Mutations in a helical minibinder against a MerR-type helix-turn-helix protein

The binder covered a largely helical surface of an HTH MerR-type domain-containing protein, where a hydrophobic patch lay beside a cluster of positively charged side chains. All structures and binding effects described here are predictions from a model, not experimental observations.

Target sequence: MNTQYTITELAREFDVTPRAIRFYEDQGLLSPSREGSSGLRRVYSGRDRTRLKLTLRGKRLGFTLSEIRDLLDVYESPTDTVPQLHAFLATVARHREVLERQLEDLNATLEDLAQYETQARSLLDKSTREAKPA

Starting binder, 72 residues: EEESRSRIARRLARFARRLLRENGVDNPDIIERLELFAGFFALFVDDDDDDEDLLEYAQGFLKKAYNSLVSS

The two are predicted to dock like this:
Amino acid sequence: MNTQYTITELAREFDVTPRAIRFYEDQGLLSPSREGSSGLRRVYSGRDRTRLKLTLRGKRLGFTLSEIRDLLDVYESPTDTVPQLHAFLATVARHREVLERQLEDLNATLEDLAQYETQARSLLDKSTREAKPA
Amino acid sequence: EEESRSRIARRLARFARRLLRENGVDNPDIIERLELFAGFFALFVDDDDDDEDLLEYAQGFLKKAYNSLVSS
Repeated sequence: MNTQYTITELAREFDVTPRAIRFYEDQGLLSPSREGSSGLRRVYSGRDRTRLKLTLRGKRLGFTLSEIRDLLDVYESPTDTVPQLHAFLATVARHREVLERQLEDLNATLEDLAQYETQARSLLDKSTREAKPA
Repeated sequence: EEESRSRIARRLARFARRLLRENGVDNPDIIERLELFAGFFALFVDDDDDDEDLLEYAQGFLKKAYNSLVSS
């Protein structure tokens, strides 16, 4: 089991660019250690790999990077859990409102497509009927 | 796979309940808060995920949250 990762190994595993991984570090999502006397090489831990995985999954669920960072920070340091729980609930509520609006838009689109499908079938039936009498 | 996602989510819920039972916790506020954290983390579990590092990360968080809740 690998407990240390290079940026290239992480980029390959998760199909992202090294630039994206450095950007996630800049946003506070990853915290690699430094190796060598000058600190030139970044080494990512298993914890960093897990946080990257959670970041990508949070993005798929529609969370912003800022929201993901706040949620991961709650997960790792819950020493003052009452304020952190309130922040967590506010984030969840906000995201739920966004998703509910997206669901409403999707349902409206499905209704429109159903109407267009009905209209297209009516036009096909009319065209077939007009062609046959001849 | 759906069974893998369901299995990991059930493992997290079982872990949270075990923490509460092993320590004799019957405070409904503590129980509700811990179960909320476990349920939310389960949203991040993928169908084909069998990542034990992810499970260990989640269990570590739940244990820290539990310790904070009971000491407050």

At the start, Phe37, Phe40, Phe41 and Phe44 on the binder's second helix lay against the hydrophobic patch, which included target Leu54, Leu71, Tyr75, Leu85 and Phe88. Aspartates in and just after the following loop paired with target Arg49, Lys53, Arg57 and Arg60. The third helix reached target Tyr75, Glu76 and Pro78. Each variant was made from, and compared with, the best design up to that point, called the baseline.

(1) F44E with L54V produced a large predicted loss. Binder Phe44, in the second helix, had rested on target Leu54, Arg57, Gly58 and Leu61, while binder Leu54, in the third, had met the target's own Leu54. The variant could not be placed reliably on the target. Putting a charge into a mostly nonpolar site is a plausible cause, although the shorter valine may also have contributed.

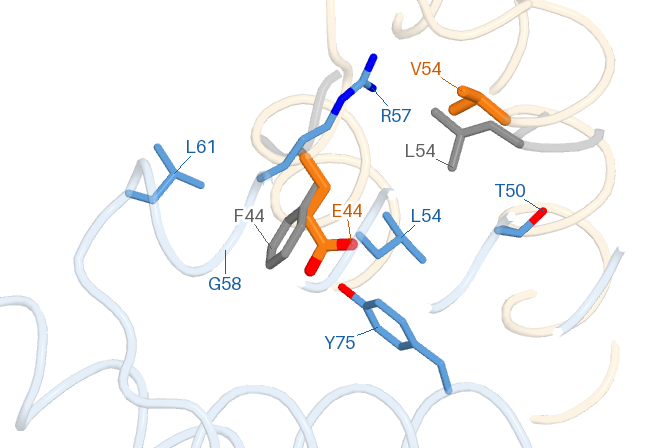
F44E and L54V laid onto the earlier pose near target Leu54, Arg57 and Leu61, with old side chains gray, new ones orange and target residues blue. Each close-up shows one of several predicted models, with close polar atoms joined by dashes; the text goes by what most predictions agree on, which may be fewer bonds.

(2) L43Y with D51Q ranked far worse. Leu43, in the binder's second helix, had only grazed target Leu61, whereas loop residue Asp51 had formed salt bridges with target Arg49 and Lys53. No dependable pose emerged. Neutral glutamine cannot replace that charge pairing, and tyrosine adds bulk, but the two effects could not be separated.

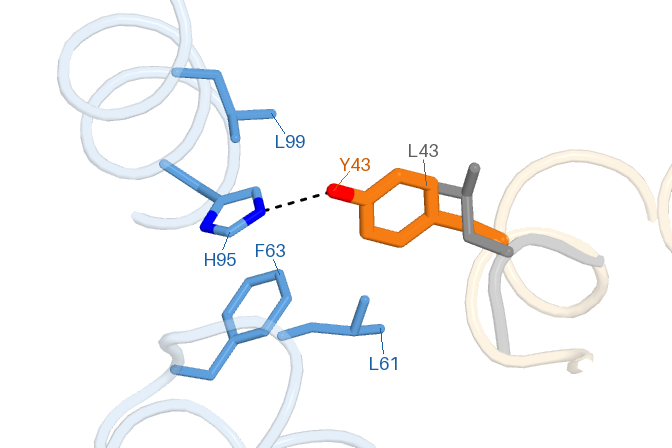
L43Y with target Leu61, Phe63, His95 and Leu99.

(3) F37E with D51I was expected to be a much weaker binder. Phe37, in the binder's second helix, had leaned on target Leu85, and the variant's position on the target was uncertain. The pair put a charge where a ring had met a leucine and a hydrocarbon where binder Asp51 had met basic residues, so either mismatch could have been responsible.

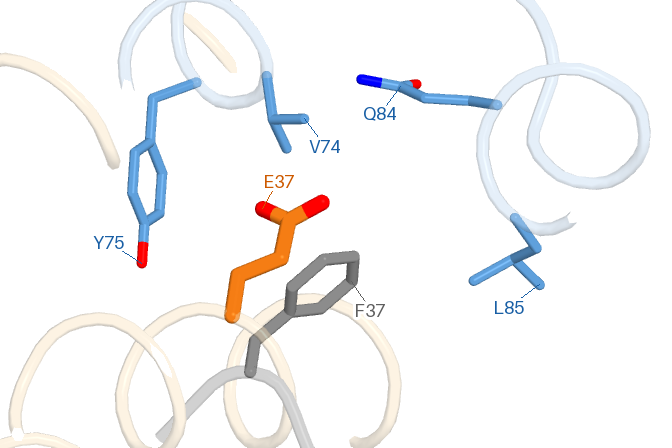
F37E with target Val74, Tyr75, Gln84 and Leu85.

(4) V45A gave a predicted gain and became the baseline. Val45, at the start of the binder's loop, had made only slight contact with target Arg57, whereas the alanine hydrogen-bonded to that arginine through the backbone. Binder Leu43 gained packing on target Phe88, and binder Asp53 reached target Tyr5 and Gly46. The smaller side chain may have let the loop settle more favorably, even though binder Asp46 and Asp49 lost salt bridges to target Arg60 and Arg57, respectively.

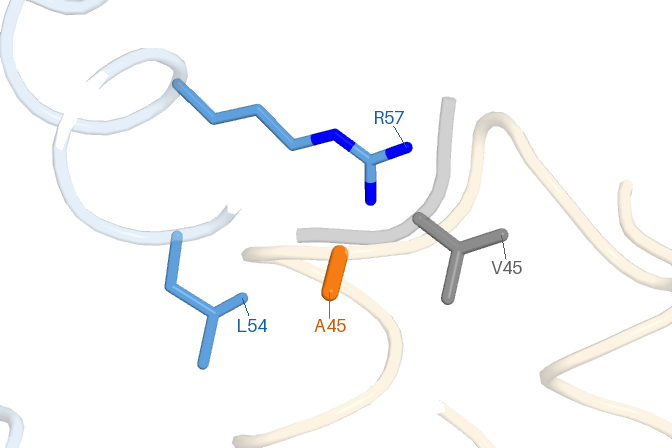
V45A near target Leu54 and Arg57, with the old binder laid onto the new pose.

(5) With D46G and S68Y, computed binding went down. Binder position 46, in the loop, only brushed target Arg57 with either residue. In the third helix, Ser68 had skirted target Pro78, Thr79 and Asp80, and the tyrosine now lay on target Thr79 and Val82. However, binder Asp53 lost its contacts with target Tyr5, Gly46 and Arg49. Glycine may have loosened the acidic loop, though neither mutation was tested alone.

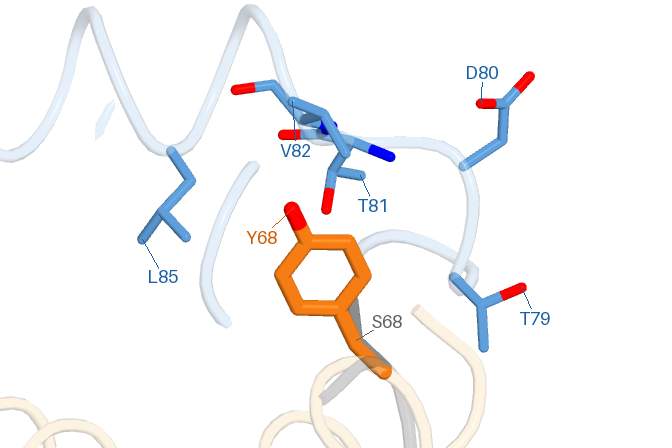
S68Y near target Thr79, Asp80 and Val82, with the old binder laid onto the new pose.

(6) L43T was inferior by the score. Binder Leu43 had packed against target Phe88 and made a backbone hydrogen bond to target His95; threonine kept only a glancing contact with target Leu61. The binder moved, separating its Phe41 from target Tyr75 and its Asp53 from target Tyr5 and Gly46. A short, polar, beta-branched side chain probably suited both the helix and the nonpolar surface less well.

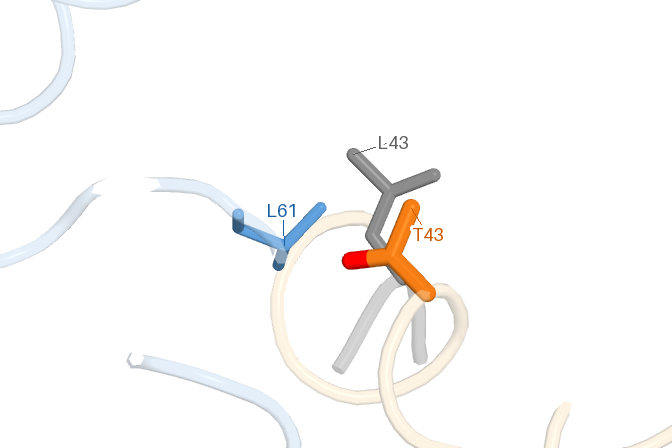
L43T near target Leu61, with the old binder laid onto the new pose.

(7) F37Y with L55V ranked worse. Binder Phe37 had packed on target Pro78 and Gln84, and tyrosine exchanged this for a hydrogen bond to Gln84. Binder Leu43 also left target Phe88. Position 55, in the binder's third helix, had no persistent target contact with either residue. The hydrogen bond may not have repaid the lost packing, or valine may have weakened the binder's own helix.

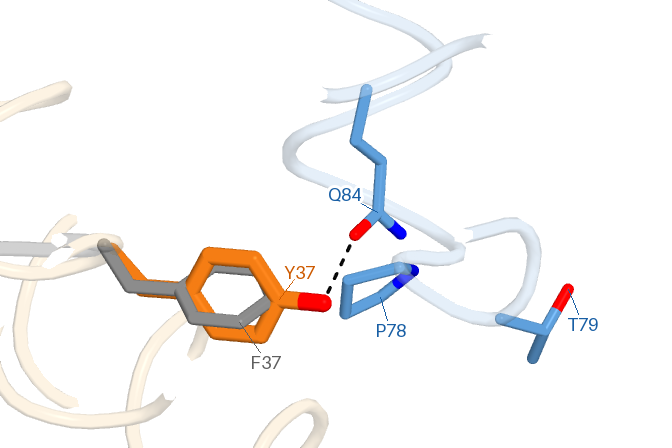
F37Y with target Pro78, Thr79 and Gln84.

(8) D47E with F61L brought a predicted loss. Binder loop position 47 stayed clear of the target. In the third helix, Phe61 had covered target Tyr75 and Pro78, whereas leucine met Tyr75 and Glu76. The pose changed, and binder Leu43 and Asp53 lost the packing they had gained with V45A. Aromatic rings stack well on proline, so losing that contact was one possible cause.

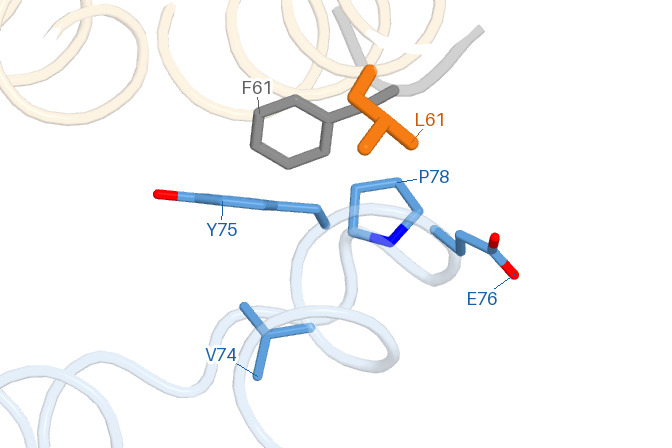
F61L with target Val74, Tyr75, Glu76 and Pro78.

(9) The variant carrying F44W and Y57F was expected to be a weaker binder. Binder Phe44 had occupied a site that included target Leu54, Phe63, Leu71 and Tyr75. Tryptophan kept both leucines and hydrogen-bonded to the backbone of target Leu54, but left the two aromatic residues. In the binder's third helix, Tyr57 had hydrogen-bonded to target Glu76 and packed along Arg47, Thr50 and Arg51; phenylalanine met only target Leu54, Leu72 and Tyr75. The larger ring, the missing hydroxyl or both may have driven the accompanying shift in pose.

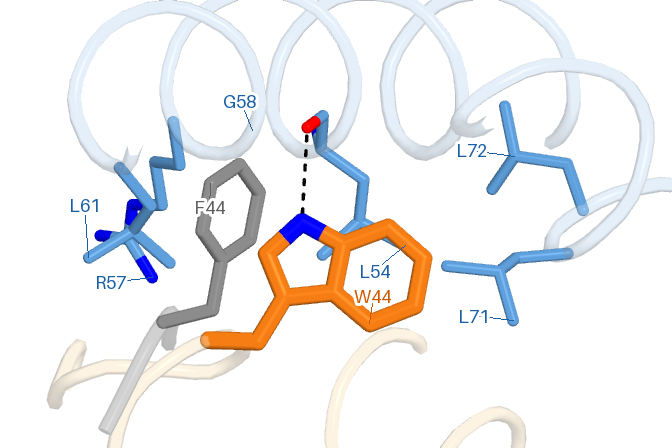
F44W near target Leu54, Arg57, Leu61 and Leu71, with the old binder laid onto the new pose.

(10) Computed binding went down with D48E and D53E. In the binder's loop, Glu48 formed salt bridges with target Lys53 and Arg57, where aspartate had scarcely reached Lys53. At the start of the third helix, Glu53 retained target Tyr5 and Arg49 but lost the packing on Gly46 and the backbone hydrogen bond to Thr50. The binder shifted, and its Phe61 left target Pro78. Both charges were preserved, which suggested that side-chain length mattered at one or both positions.

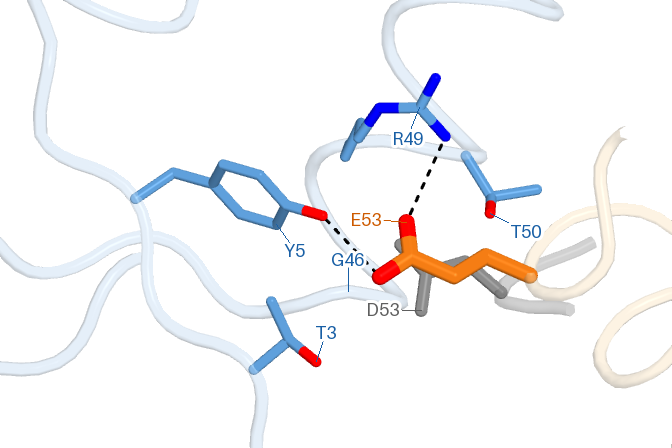
D53E with target Tyr5, Gly46, Arg49 and Thr50.

(11) R33F with D47N ranked far worse. Neither binder position had made lasting contact with the target, and loop residue Asn47 still made none. Phe33, in the second helix, found target Val82, His86 and Leu89, but the binder was displaced, losing contacts from its Leu43 to target Phe88 and from its Asp53 to target Tyr5 and Gly46. The new hydrophobic contact may have drawn it out of a better arrangement, although the loop also lost a charge.

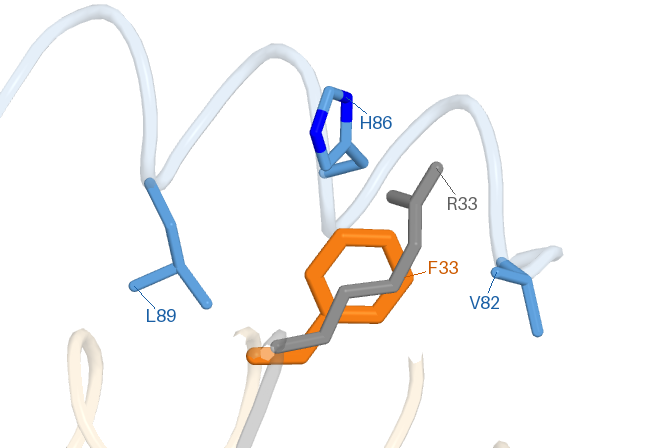
R33F near target Val82, His86 and Leu89, with the old binder laid onto the new pose.

(12) D49P with S68Y was superior by the score, and both mutations joined V45A in the baseline. Unlike the serine, binder Tyr68 packed along target Pro78, Thr79 and Asp80 and hydrogen-bonded to Asp80, including its backbone. Binder Phe37 also gained contact with that target loop. Binder position 49 stayed off the target before and after, though proline may have stiffened the binder's loop. Because S68Y had also appeared in the lower-ranked variant 5, the gain could not be assigned to the tyrosine alone.

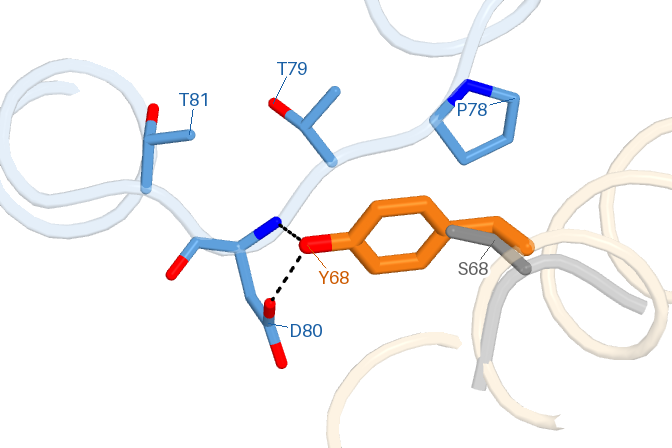
S68Y with target Pro78, Thr79, Asp80 and Thr81.

(13) L69A caused a large predicted loss. Leu69, near the end of the binder's third helix, had only a marginal contact with target Asp80, and alanine had none. That difference hardly explained the outcome. Binder Phe37 also lost its packing on target Pro78, Thr79 and Asp80, which suggested that the leucine had supported the binding face from within the binder.

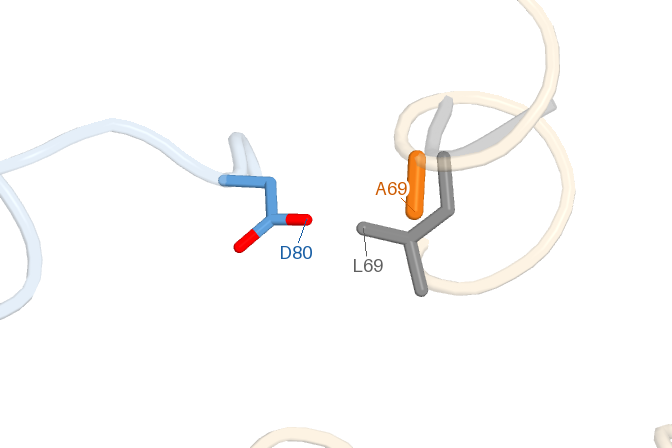
L69A with target Asp80.

(14) For L36I with A45F, computed binding fell sharply. Leu36, in the binder's second helix, had packed on target Phe88, and binder Ala45 had lightly touched target Leu54. The variant had no trustworthy pose. Crowding at position 45 would be consistent with the earlier advantage of alanine over valine, but the branched isoleucine could also have disturbed the helix.

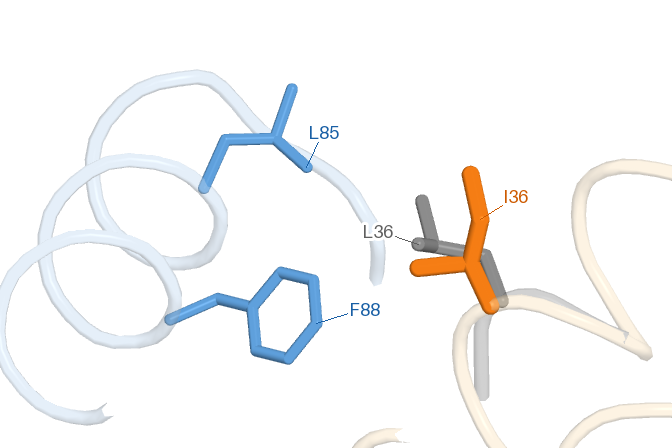
L36I near target Leu85 and Phe88, with the variant laid onto the earlier pose.

(15) F37Y with Y57F was far inferior by the score. Binder residue 37 moved from target Pro78, Thr79 and Asp80 to Leu89. Binder residue 57 lost its hydrogen bonds to target Arg51 and Glu76 and settled on target Leu54, Leu72 and Tyr75, as in variant 9. In the altered pose, binder Phe40 left target Tyr75. Each mutation had now appeared in two unfavorable pairs, which cast suspicion on both without isolating either.

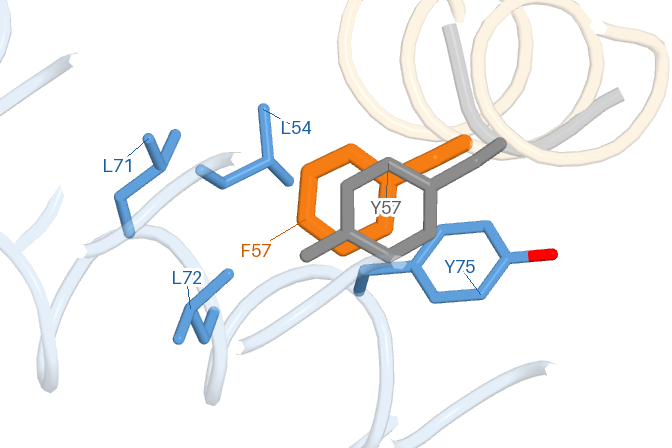
Y57F near target Leu54, Leu71, Leu72 and Tyr75, with the old binder laid onto the new pose.

(16) A9E was expected to be a stronger binder and was kept. Position 9, in the binder's first helix, had no stable target contact with either residue. Elsewhere, binder Phe37 and Phe40 gained packing on target Thr81, and Phe40 also reached Gln84, while binder Arg33 lost a salt bridge to target Asp80 and binder Leu36 left target Phe88. The contacts did not explain the gain; glutamate may have acted indirectly in this arginine-rich helix.

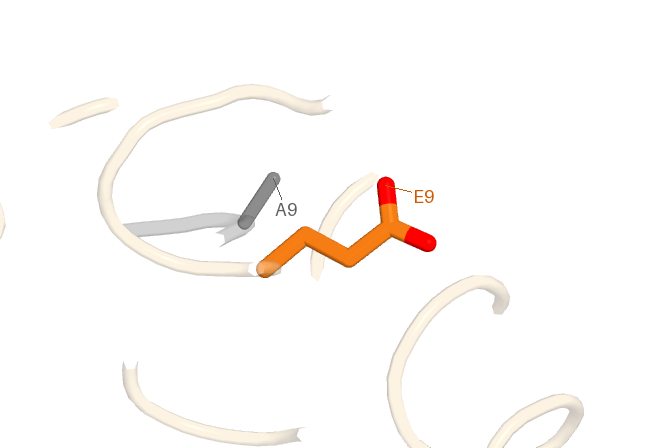
A9E, with no target residue close enough to be drawn.

Variant 16 was the best design overall. It carried A9E, V45A, D49P and S68Y, ranked far better than the starting binder and had a confidently predicted interface.

Final binder sequence: EEESRSRIERRLARFARRLLRENGVDNPDIIERLELFAGFFALFADDDPDDEDLLEYAQGFLKKAYNYLVSS

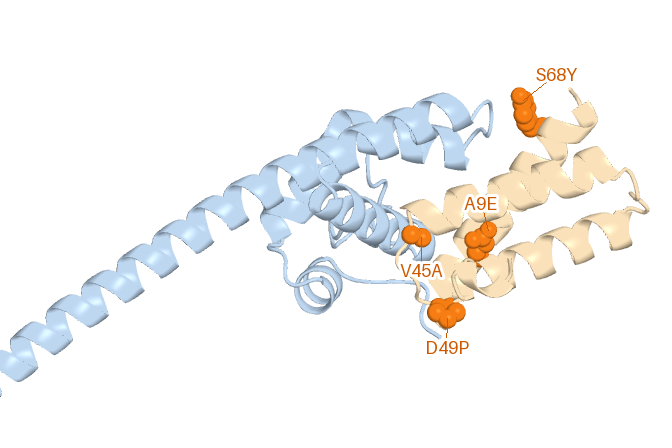
The final complex, with the target pale blue, the binder pale orange and side chains that differ from the start shown as orange spheres.

The predictions favored a binder that covered the target's hydrophobic patch with aromatic rings and met its basic cluster with acids. Binder Phe40, Phe41, Phe44 and Leu43 together covered target Phe63, Leu71, Tyr75, Leu85 and Phe88, with binder Phe37 on target Thr81. Binder Asp46, Asp48, Asp51 and Asp53 paired with target Arg49, Lys53, Arg57 and Arg60, and a small residue at binder position 45 accompanied backbone hydrogen bonding to Arg57. On the third helix, Tyr57 supplied both a ring and hydrogen bonds to target Arg51 and Glu76, while Phe61 and Tyr68 lay against target Pro78.

The clearest predicted preferences, from single mutations, were for alanine over valine at binder position 45, leucine at 43 and 69, and glutamate at 9. Paired mutations argued more tentatively against placing charges at binder positions 37 or 44, neutralizing Asp51, lengthening Asp53, removing the Tyr57 hydroxyl or adding bulk at 45. New contacts that came with a displaced binder were consistently disfavored.